Editing an antibody Fv against a mycobacterial YbjN domain

The target is a YbjN domain-containing protein from Mycobacterium gordonae: MTREDAVRLAQAALRAHGLPNSPGLNAQNYGGFDGWDGPVVFEYDPVRQMLTVLALCYRFRKPPRPGVIAGFQEEERRGTDTGGGAVEFRSDSGGLFLTRSYRHKTDPRRFVEETDELMRAARYWADEVLPNVADRVFGHDH

The starting Fv, with VH and VL each numbered sequentially, is: VH: EVQLVESGGGLVQPGGSLRLSCAASGLNIDNYHFRWVRQAPGKGLEWVSLILVIAENEYADSVKGRFIISRHNSKNILYLQMNSLRAEDTAVYFCARTGRSGSSDVWGQGTAVTVSA VL: DIQLTQSPSFLSASVGDRVTITCRASQGVSNKFAWYQQKPGRAPKLLIYAASSLQSGVPSRFSGSGSGTVFTLTISSLQPEDFATYYCQQAYRLLGTFGQGTKLEIK

Computed backbone of the complex, before any changes:
């Protein structure tokens, strides 16, 4: 998709979340908002012509142990609902995200629905999945 | 599990200042939105301030410019700095975690603030 | 600002009654809507979030319905522990405006 297509999608999501006057993406090709279910980031890659939506599950204060990230990846493989996204850890921010990428023209209404699904799933991961993964990684009886 | 405990309430004269604290346990506060909500004696609930994960903080018009919400992530404490206090600020102040659809699912038990001469 | 008006402001009912409380918003709030219970001297307790979703640990006799501008809280069979003040809340905009409250008392 073109940058203009990505801007239109980002603006549609921001408008749906009470930000009708947003430019969608900044000059560095980032956008986002702080939703009730958590922060969302829009990231446009002009080389790949790809828009990525990142819903924050959890931001670590220190780099997590490798077993923690692997535990989240295993939970995804077990079929825990990711809202149509994939588990991704970004070491530069310390953030664990659910991510969804868009390469093709997408209906703005569908994009907003899929963004909301991703956000709800990220909230579920933060509240329900994270404690279960911590229990498995640290070996506690619960 | 997740608990919020407010402190720092008390008696203060009009024009004075007070700092409320909300100590959190069972979560890292830097990952959640939080509200301060107040309730004057015999009255309803009134939102005061909102602190977001990444966006700017928000305030009720009645406290804007006088109150400052903040957080100390390593101490796991939220703050409400209250300046230029008025009699109408007299209330019990609650901190609350804010989440699904903007609802507040975890509340502290509140701390009482009385502003009188 | 979005204003919420609860009706009734006061309700007297007997144990076993079906009770309905209505909240009207001055503009549409989508599903960004919640109901709380508060007993004297205590913090509010979340009952319903997202207009109709029951919070974990809340008895199934509580239900929420509505969309847009009109929302209802229903208690299907009133119990002695349900006598409290009930608040609606919108979180579509304006950082979470509350209704004025509905006090529910034993008849």
């Amino acid at each position: 998709m073109t940058r203009e297509d990505a801007v239109r999608l980002a603006q549609a999501a921001l408008r749906a979340h009470g930000l009708p006057n947003s430019p969608g993406l900044n000059a560095q090709n980032y956008g986002g908002f702080d939703g009730w279910d958590g922060p969302v980031v829009f990231e446009y890659d002009p080389v790949r012509q790809m828009l990525t939506v990142l819903a924050l599950c959890y931001r670590f204060r220190k780099p997590p142990r490798p077993g923690v990230i692997a535990g989240f990846q295993e939970e995804e493989r077990r079929g825990t609902d990711t809202g149509g996204g994939a588990v991704e850890f970004r070491s530069d921010s310390g953030g664990l995200f659910l991510t969804r990428s868009y390469r093709h023209k997408t209906d703005p209404r569908r994009f907003v629905e899929e963004t909301d699904e991703l956000m709800r799933a990220a909230r579920y991961w933060a509240d329900e999945v994270l404690p279960n993964v911590a229990d498995r990684v640290f070996g506690h009886d619960h | 599990e997740v608990q919020l405990v407010e402190s720092g309430g008390g008696l203060v004269q009009p024009g004075g200042s007070l700092r409320l604290s909300c100590a959190a346990s069972g979560l890292n506060i830097d990952n959640y939105h939080f509200r301060w909500v107040r309730q004057a004696p015999g009255k309803g609930l009134e939102w005061v301030s909102l602190i977001l994960v990444i966006a700017e903080n928000e305030y009720a018009d009645s406290v804007k410019g006088r109150f400052i919400i903040s957080r100390h992530n390593s101490k796991n404490i939220l703050y409400l700095q209250m300046n230029s206090l008025r009699a109408e600020d007299t209330a019990v102040y609650f901190c609350a975690r804010t989440g699904r659809s903007g609802s507040s699912d975890v509340w502290g038990q509140g701390t009482a603030v009385t502003v009188s001469a | 600002d979005i204003q919420l008006t609860q009706s009734p402001s006061f309700l007297s009912a007997s144990v076993g009654d079906r009770v309905t409380i209505t909240c009207r918003a001055s503009q549409g709030v989508s599903n960004k809507f919640a109901w709380y219970q508060q007993k004297p001297g205590r913090a509010p307790k979340l009952l319903i979030y997202a207009a109709s979703s029951l919070q974990s640990g809340v008895p199934s006799r509580f239900s929420g319905s509505g969309s847009g501008t009109v929302f209802t809280l229903t208690i299907s069979s009133l119990q002695p522990e349900d006598f409290a003040t009930y608040y609606c809340q919108q979180a579509y905009r304006l950082l979470g405006t509350f209704g004025q409250g509905t006090k529910l008392e034993i008849k």

All structures and binding changes here are a computer model's predictions, and none has been measured.

The first design is VH R100->D. This CDR-H3 arginine only grazes the target, near W36, D37, R123, D127 and E128. By the model's reckoning, the variant is a weaker binder than the reference, which for now is the starting Fv. It has no reliable pose, so there are no new contacts to read. Three of those target neighbors are acidic, and replacing a positive charge with a negative one probably turns a loose attraction into repulsion. The arginine stays.

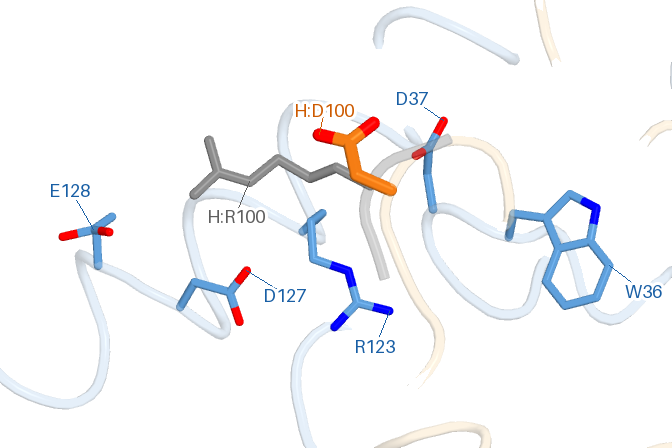
VH R100->D, with the old side chain in gray, the new one in orange, and target W36, D37, R123, D127 and E128 in blue. Each close-up shows one of several predicted models, with close polar atoms joined by dashes; the text counts only contacts that most of the models share.

Next is VH E58->L, at a CDR-H2 position that makes no consistent contact with the target. With leucine installed, the Fv is expected to be about an equivalent binder. The leucine finds nothing to hold either, and elsewhere VL K32 loses its contact with target W36. This side chain seems too far from the target for its charge to matter much, and the edit is not kept.

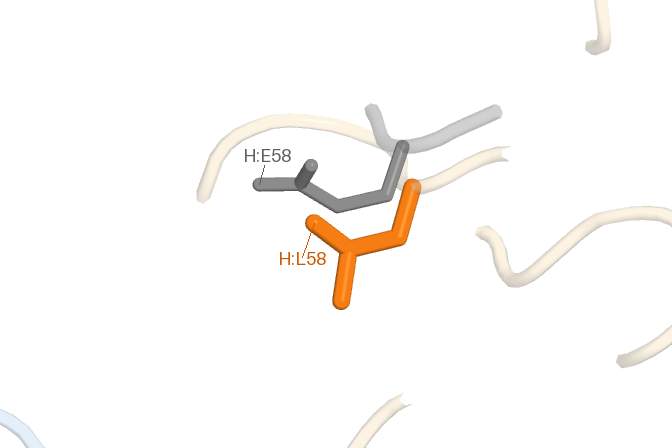
VH E58->L, with no target residue near enough to draw.

VH D30->I changes a CDR-H1 aspartate that lies against target R61 and forms a salt bridge with it. Toward the target, this variant is probably the weaker binder in the model, though the call is uncertain. Its placement on the target is unresolved. Isoleucine cannot pair with the arginine's positive charge, so a lost salt bridge is the natural suspect. The reference keeps its aspartate.

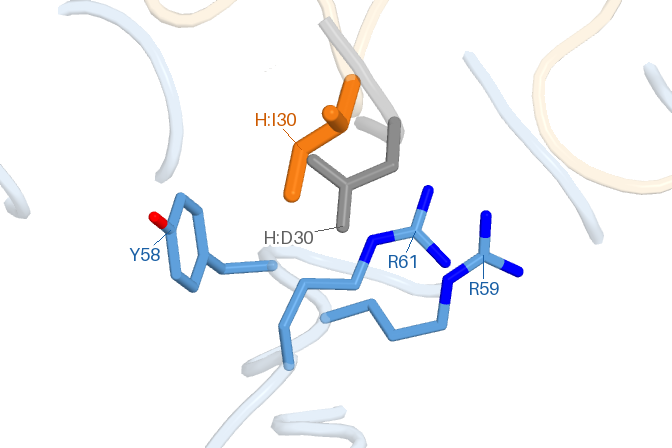
VH D30->I beside target Y58, R59 and R61.

VH G99->N adds a side chain to CDR-H3 where the glycine makes only glancing contact with target W36, D37 and R123. The resulting complex is predicted to hold together less tightly than the reference, and the model cannot settle on how the partners fit. Glycine takes almost no room and allows backbone angles that most residues avoid, so asparagine may crowd the site or bend the loop differently. The edit is dropped.

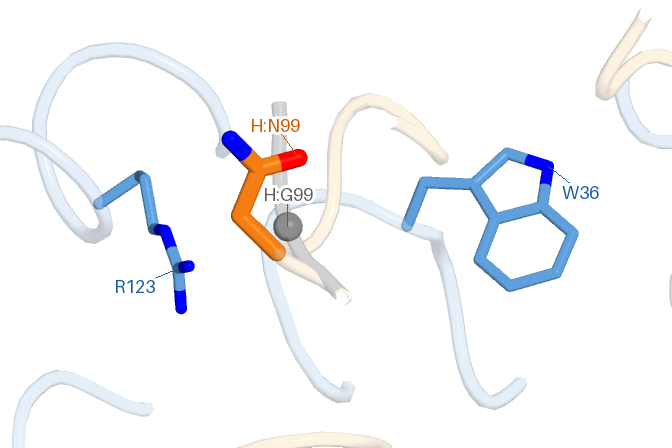
VH G99->N, overlaid on the earlier design's pose, with target W36 and R123.

Further along that loop comes VH G102->L, where the glycine just brushes target W36. The model rates this variant a weaker binder than the reference and again gives no dependable pose. Leucine beside tryptophan can make a good hydrophobic pair, but only if there is room and the backbone can accept it. One of those conditions may fail here, so the glycine remains.

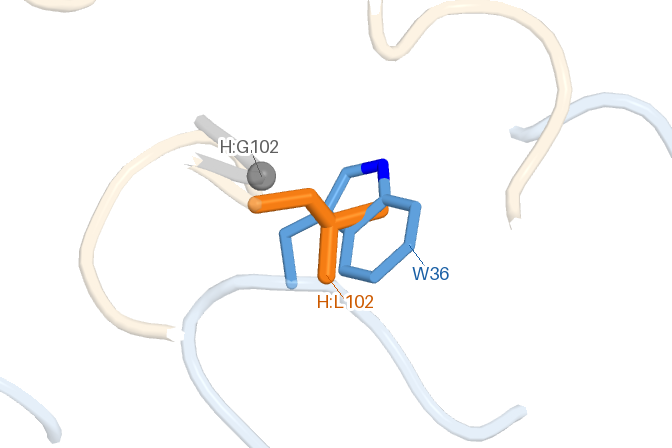
VH G102->L, overlaid on the earlier design's pose, with target W36.

VH V53->L lengthens a CDR-H2 side chain that rests on target P39. With this edit in place, the Fv is predicted to be a superior binder. Leucine keeps the P39 contact and gains a backbone hydrogen bond to target D34, although VH H33 loses its hydrogen bond to the backbone of target G35. Moving the branch point one carbon further out may let the loop settle closer to the strand carrying D34 while still covering the proline. This design becomes the reference.

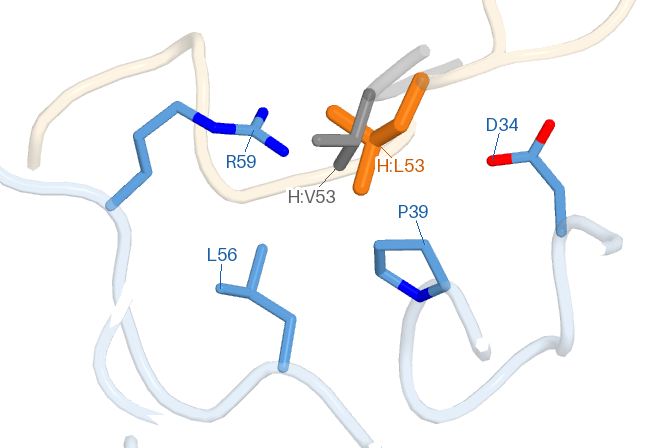
VH V53->L among target D34, P39, L56 and R59.

On the light chain, VL A91->S alters a CDR-L3 residue that touches target W36 and hydrogen bonds to it through the backbone. Built on the new reference, the variant comes out neither stronger nor weaker in predicted binding. Serine preserves both interactions. Elsewhere, VH N28 gains a hydrogen bond to target R61, while VL L94 loses touch with W36. A backbone bond needs no particular side chain, which probably explains why two small residues serve equally well. Alanine is retained.

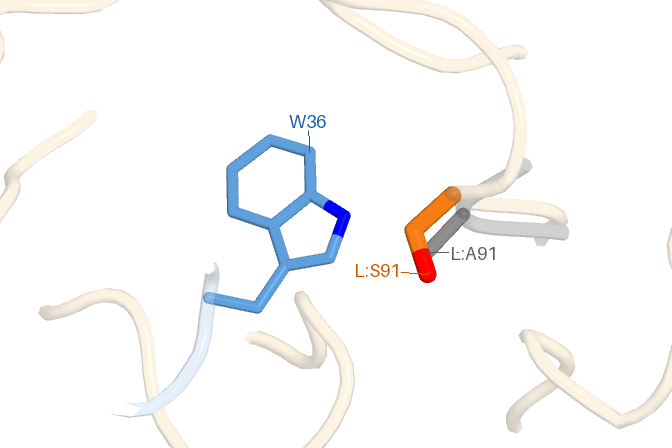
VL A91->S next to target W36.

VH S101->G removes a small CDR-H3 side chain that skims target W36 and D37. The modelled complex is less tightly bound than the reference. Glycine makes the same faint contacts, so they do not explain the loss. One possibility is that another glycine, between VH G99 and G102, leaves the loop too flexible and more costly to order on binding. Serine stays.

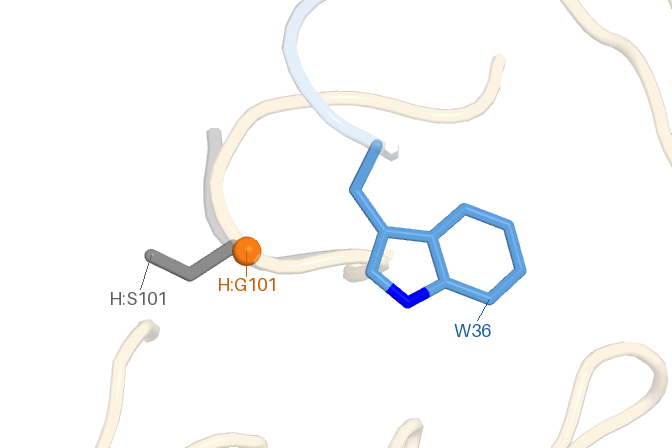
VH S101->G near target W36.

Back in CDR-H1, VH Y32->L replaces a tyrosine that leans on target R123. According to the model, the variant is a far weaker binder than the reference, and no convincing pose emerges. An aromatic ring offers arginine a flat face and can attract its positive charge, which leucine cannot imitate. The ring may also brace the binder's own loops, since this is a large loss for such a limited contact. The edit is discarded.

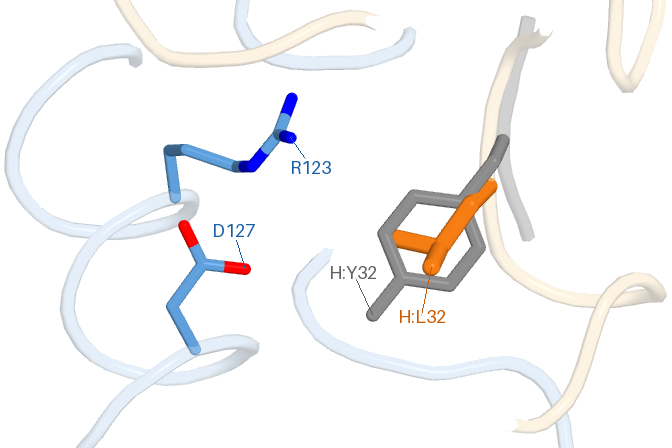
VH Y32->L with target R123 and D127.

VH N28->S shortens a CDR-H1 residue that hydrogen bonds to target Y58 and sits against target R61. With serine there, the Fv is expected to be an inferior binder. The new side chain hardly reaches either residue, and the hydrogen bond is gone. Serine is polar too, but it apparently lacks the length to span the gap that the amide bridges. The reference is unchanged.

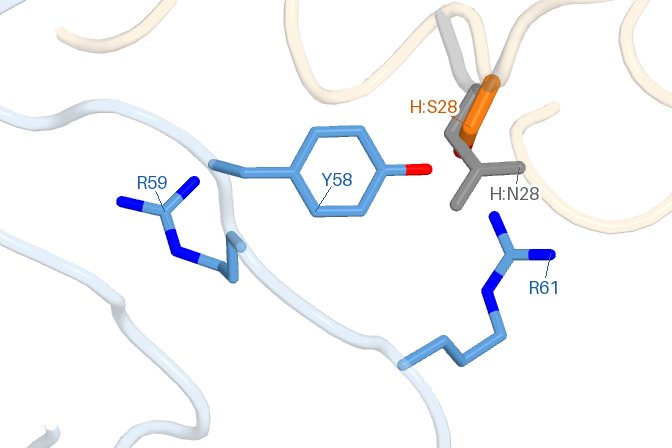
VH N28->S facing target Y58, R59 and R61.

VH L52->F puts a ring where a CDR-H2 leucine presses against target D34. Of variant and reference, the variant is predicted to be the weaker binder. Phenylalanine still touches D34, and VH A55 picks up a contact with it as well, so no lost contact accounts for the result. The rigid ring may simply fit less comfortably than leucine in the space beside the aspartate. Leucine is kept.

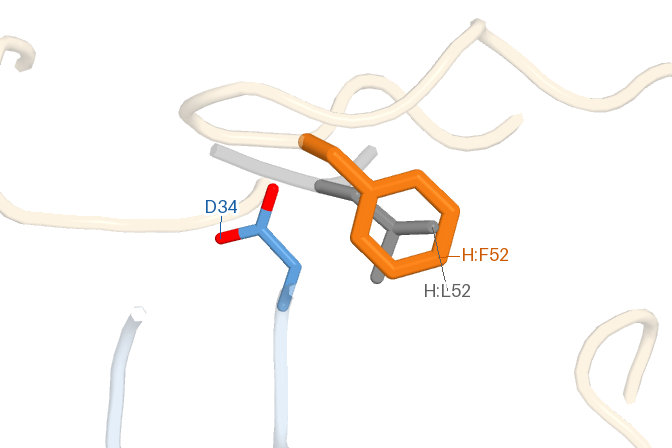
VH L52->F against target D34.

VH A55->Q extends a CDR-H2 residue whose only interaction is a backbone hydrogen bond to target D34. This complex is computed to be far more tightly bound than the reference. Glutamine keeps that bond, adds another to the backbone of D34, and lies against target L19, F33 and D34. In addition, VH I54 now contacts target G32, and VH N28 hydrogen bonds to target R61. The likely advantage is a side chain long enough to cover nonpolar surface that alanine cannot reach, with an amide tip that can pair with exposed backbone. The reference now carries VH V53->L + A55->Q.

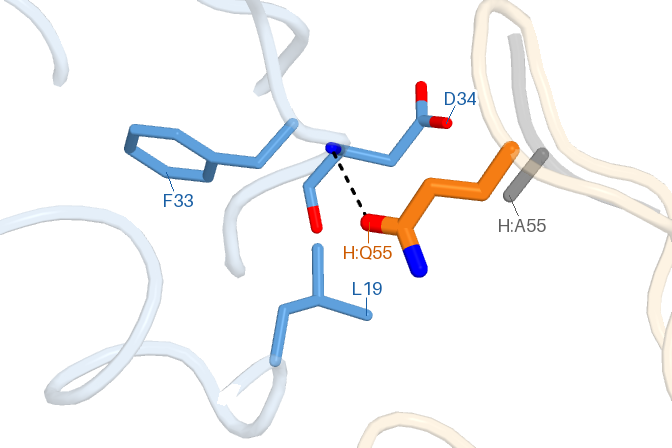
VH A55->Q with target L19, F33 and D34.

VH L52->I returns to the leucine that contacts target D34, this time trying its isomer. The model judges the variant a far weaker binder than the reference and cannot place it on the target with any certainty. Size and hydrophobicity are nearly unchanged, so shape is the likely issue: isoleucine branches right beside the backbone and may distort CDR-H2. Together with the phenylalanine result, this suggests a snug site suited to leucine's particular outline. The edit is not carried forward.

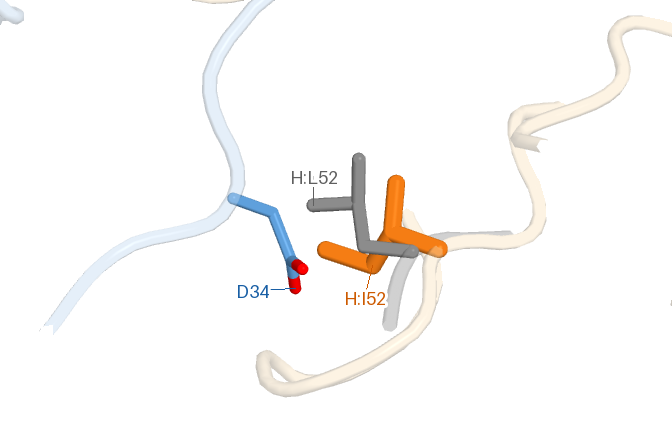
VH L52->I beside target D34.

VH I54->Y enlarges a CDR-H2 residue that nestles among target G32, F33, D34 and P39, with a backbone hydrogen bond to D34. With tyrosine installed, the prediction is a far inferior binder. The hydrogen bond and the contacts with D34 and P39 survive, but those with G32 and F33 disappear. The ring is probably too long and flat to sit where the compact isoleucine does, so the bigger residue ends up touching less. Isoleucine stays.

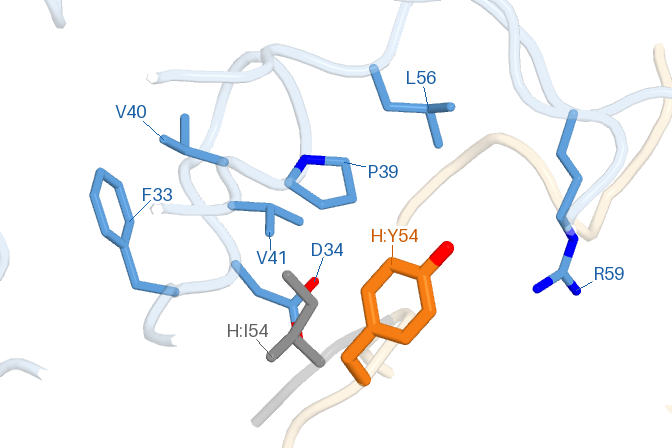
VH I54->Y among target F33, D34, P39, V40, V41, L56 and R59.

VH H33->Y swaps rings at a CDR-H1 position where histidine touches target D34 and hydrogen bonds to it. Toward the target, the variant is predicted to be the stronger binder. Tyrosine keeps both interactions and spreads onto target G35, W36 and G38. It also restores the hydrogen bond to the G35 backbone that was lost with VH V53->L. The glycines leave this loop's backbone exposed, which plausibly suits a longer ring tipped with a hydroxyl. This edit is kept.

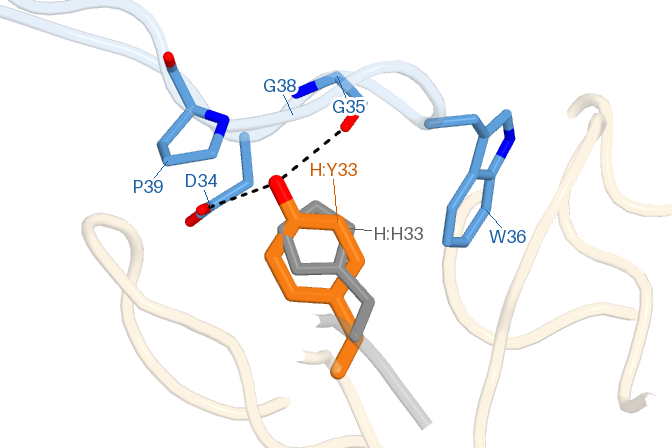
VH H33->Y with target D34, G35, W36, G38 and P39.

The best design overall is VH H33->Y + V53->L + A55->Q. It is predicted to bind far better than the starting Fv, and the model is confident of its interface. Its sequence is: VH: EVQLVESGGGLVQPGGSLRLSCAASGLNIDNYYFRWVRQAPGKGLEWVSLILLIQENEYADSVKGRFIISRHNSKNILYLQMNSLRAEDTAVYFCARTGRSGSSDVWGQGTAVTVSA VL: DIQLTQSPSFLSASVGDRVTITCRASQGVSNKFAWYQQKPGRAPKLLIYAASSLQSGVPSRFSGSGSGTVFTLTISSLQPEDFATYYCQQAYRLLGTFGQGTKLEIK

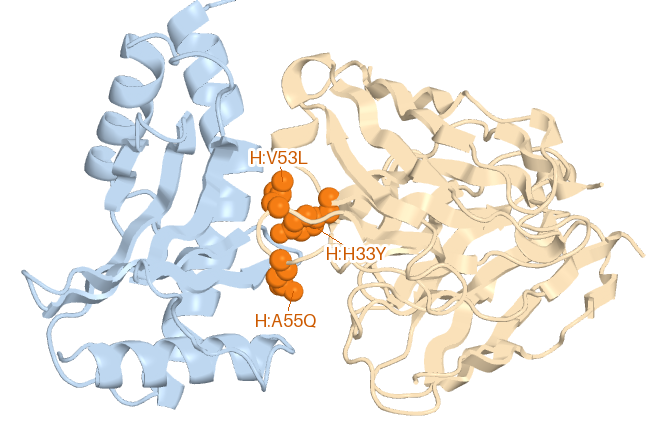
The whole final complex, with the target in pale blue, the binder in pale orange, and side chains that differ from the start as orange spheres.

What the predictions favor above all is a close fit along target G32 to P39, centered on D34, which all three retained edits engage. CDR-H2 supplies backbone hydrogen bonds there and does best with leucine at VH 52 and 53, compact isoleucine at VH 54, and a long, amide-tipped glutamine at VH 55 reaching target L19 and F33. Tyrosine at VH 33 covers the adjoining loop. Target W36 is surrounded by VH Y33 and T98 and VL K32, A91 and L94, with either alanine or serine acceptable at VL 91.

Around target Y58, R59 and R61, the modelled interface is largely polar. It favors asparagine's reach at VH 28 and probably a negative charge at VH 30, supported by hydrogen bonds from VH N31 and the framework residues VH N73 and N76. VH 100 favors a positive charge, and its arginine forms a salt bridge with target D127 in the final model.

The predictions argue against an acid at VH 100, rings at VH 52 or 54, and branching next to the backbone at VH 52. They also favor leaving VH Y32, G99, S101 and G102 alone, since a residue with little direct contact can still be costly to replace.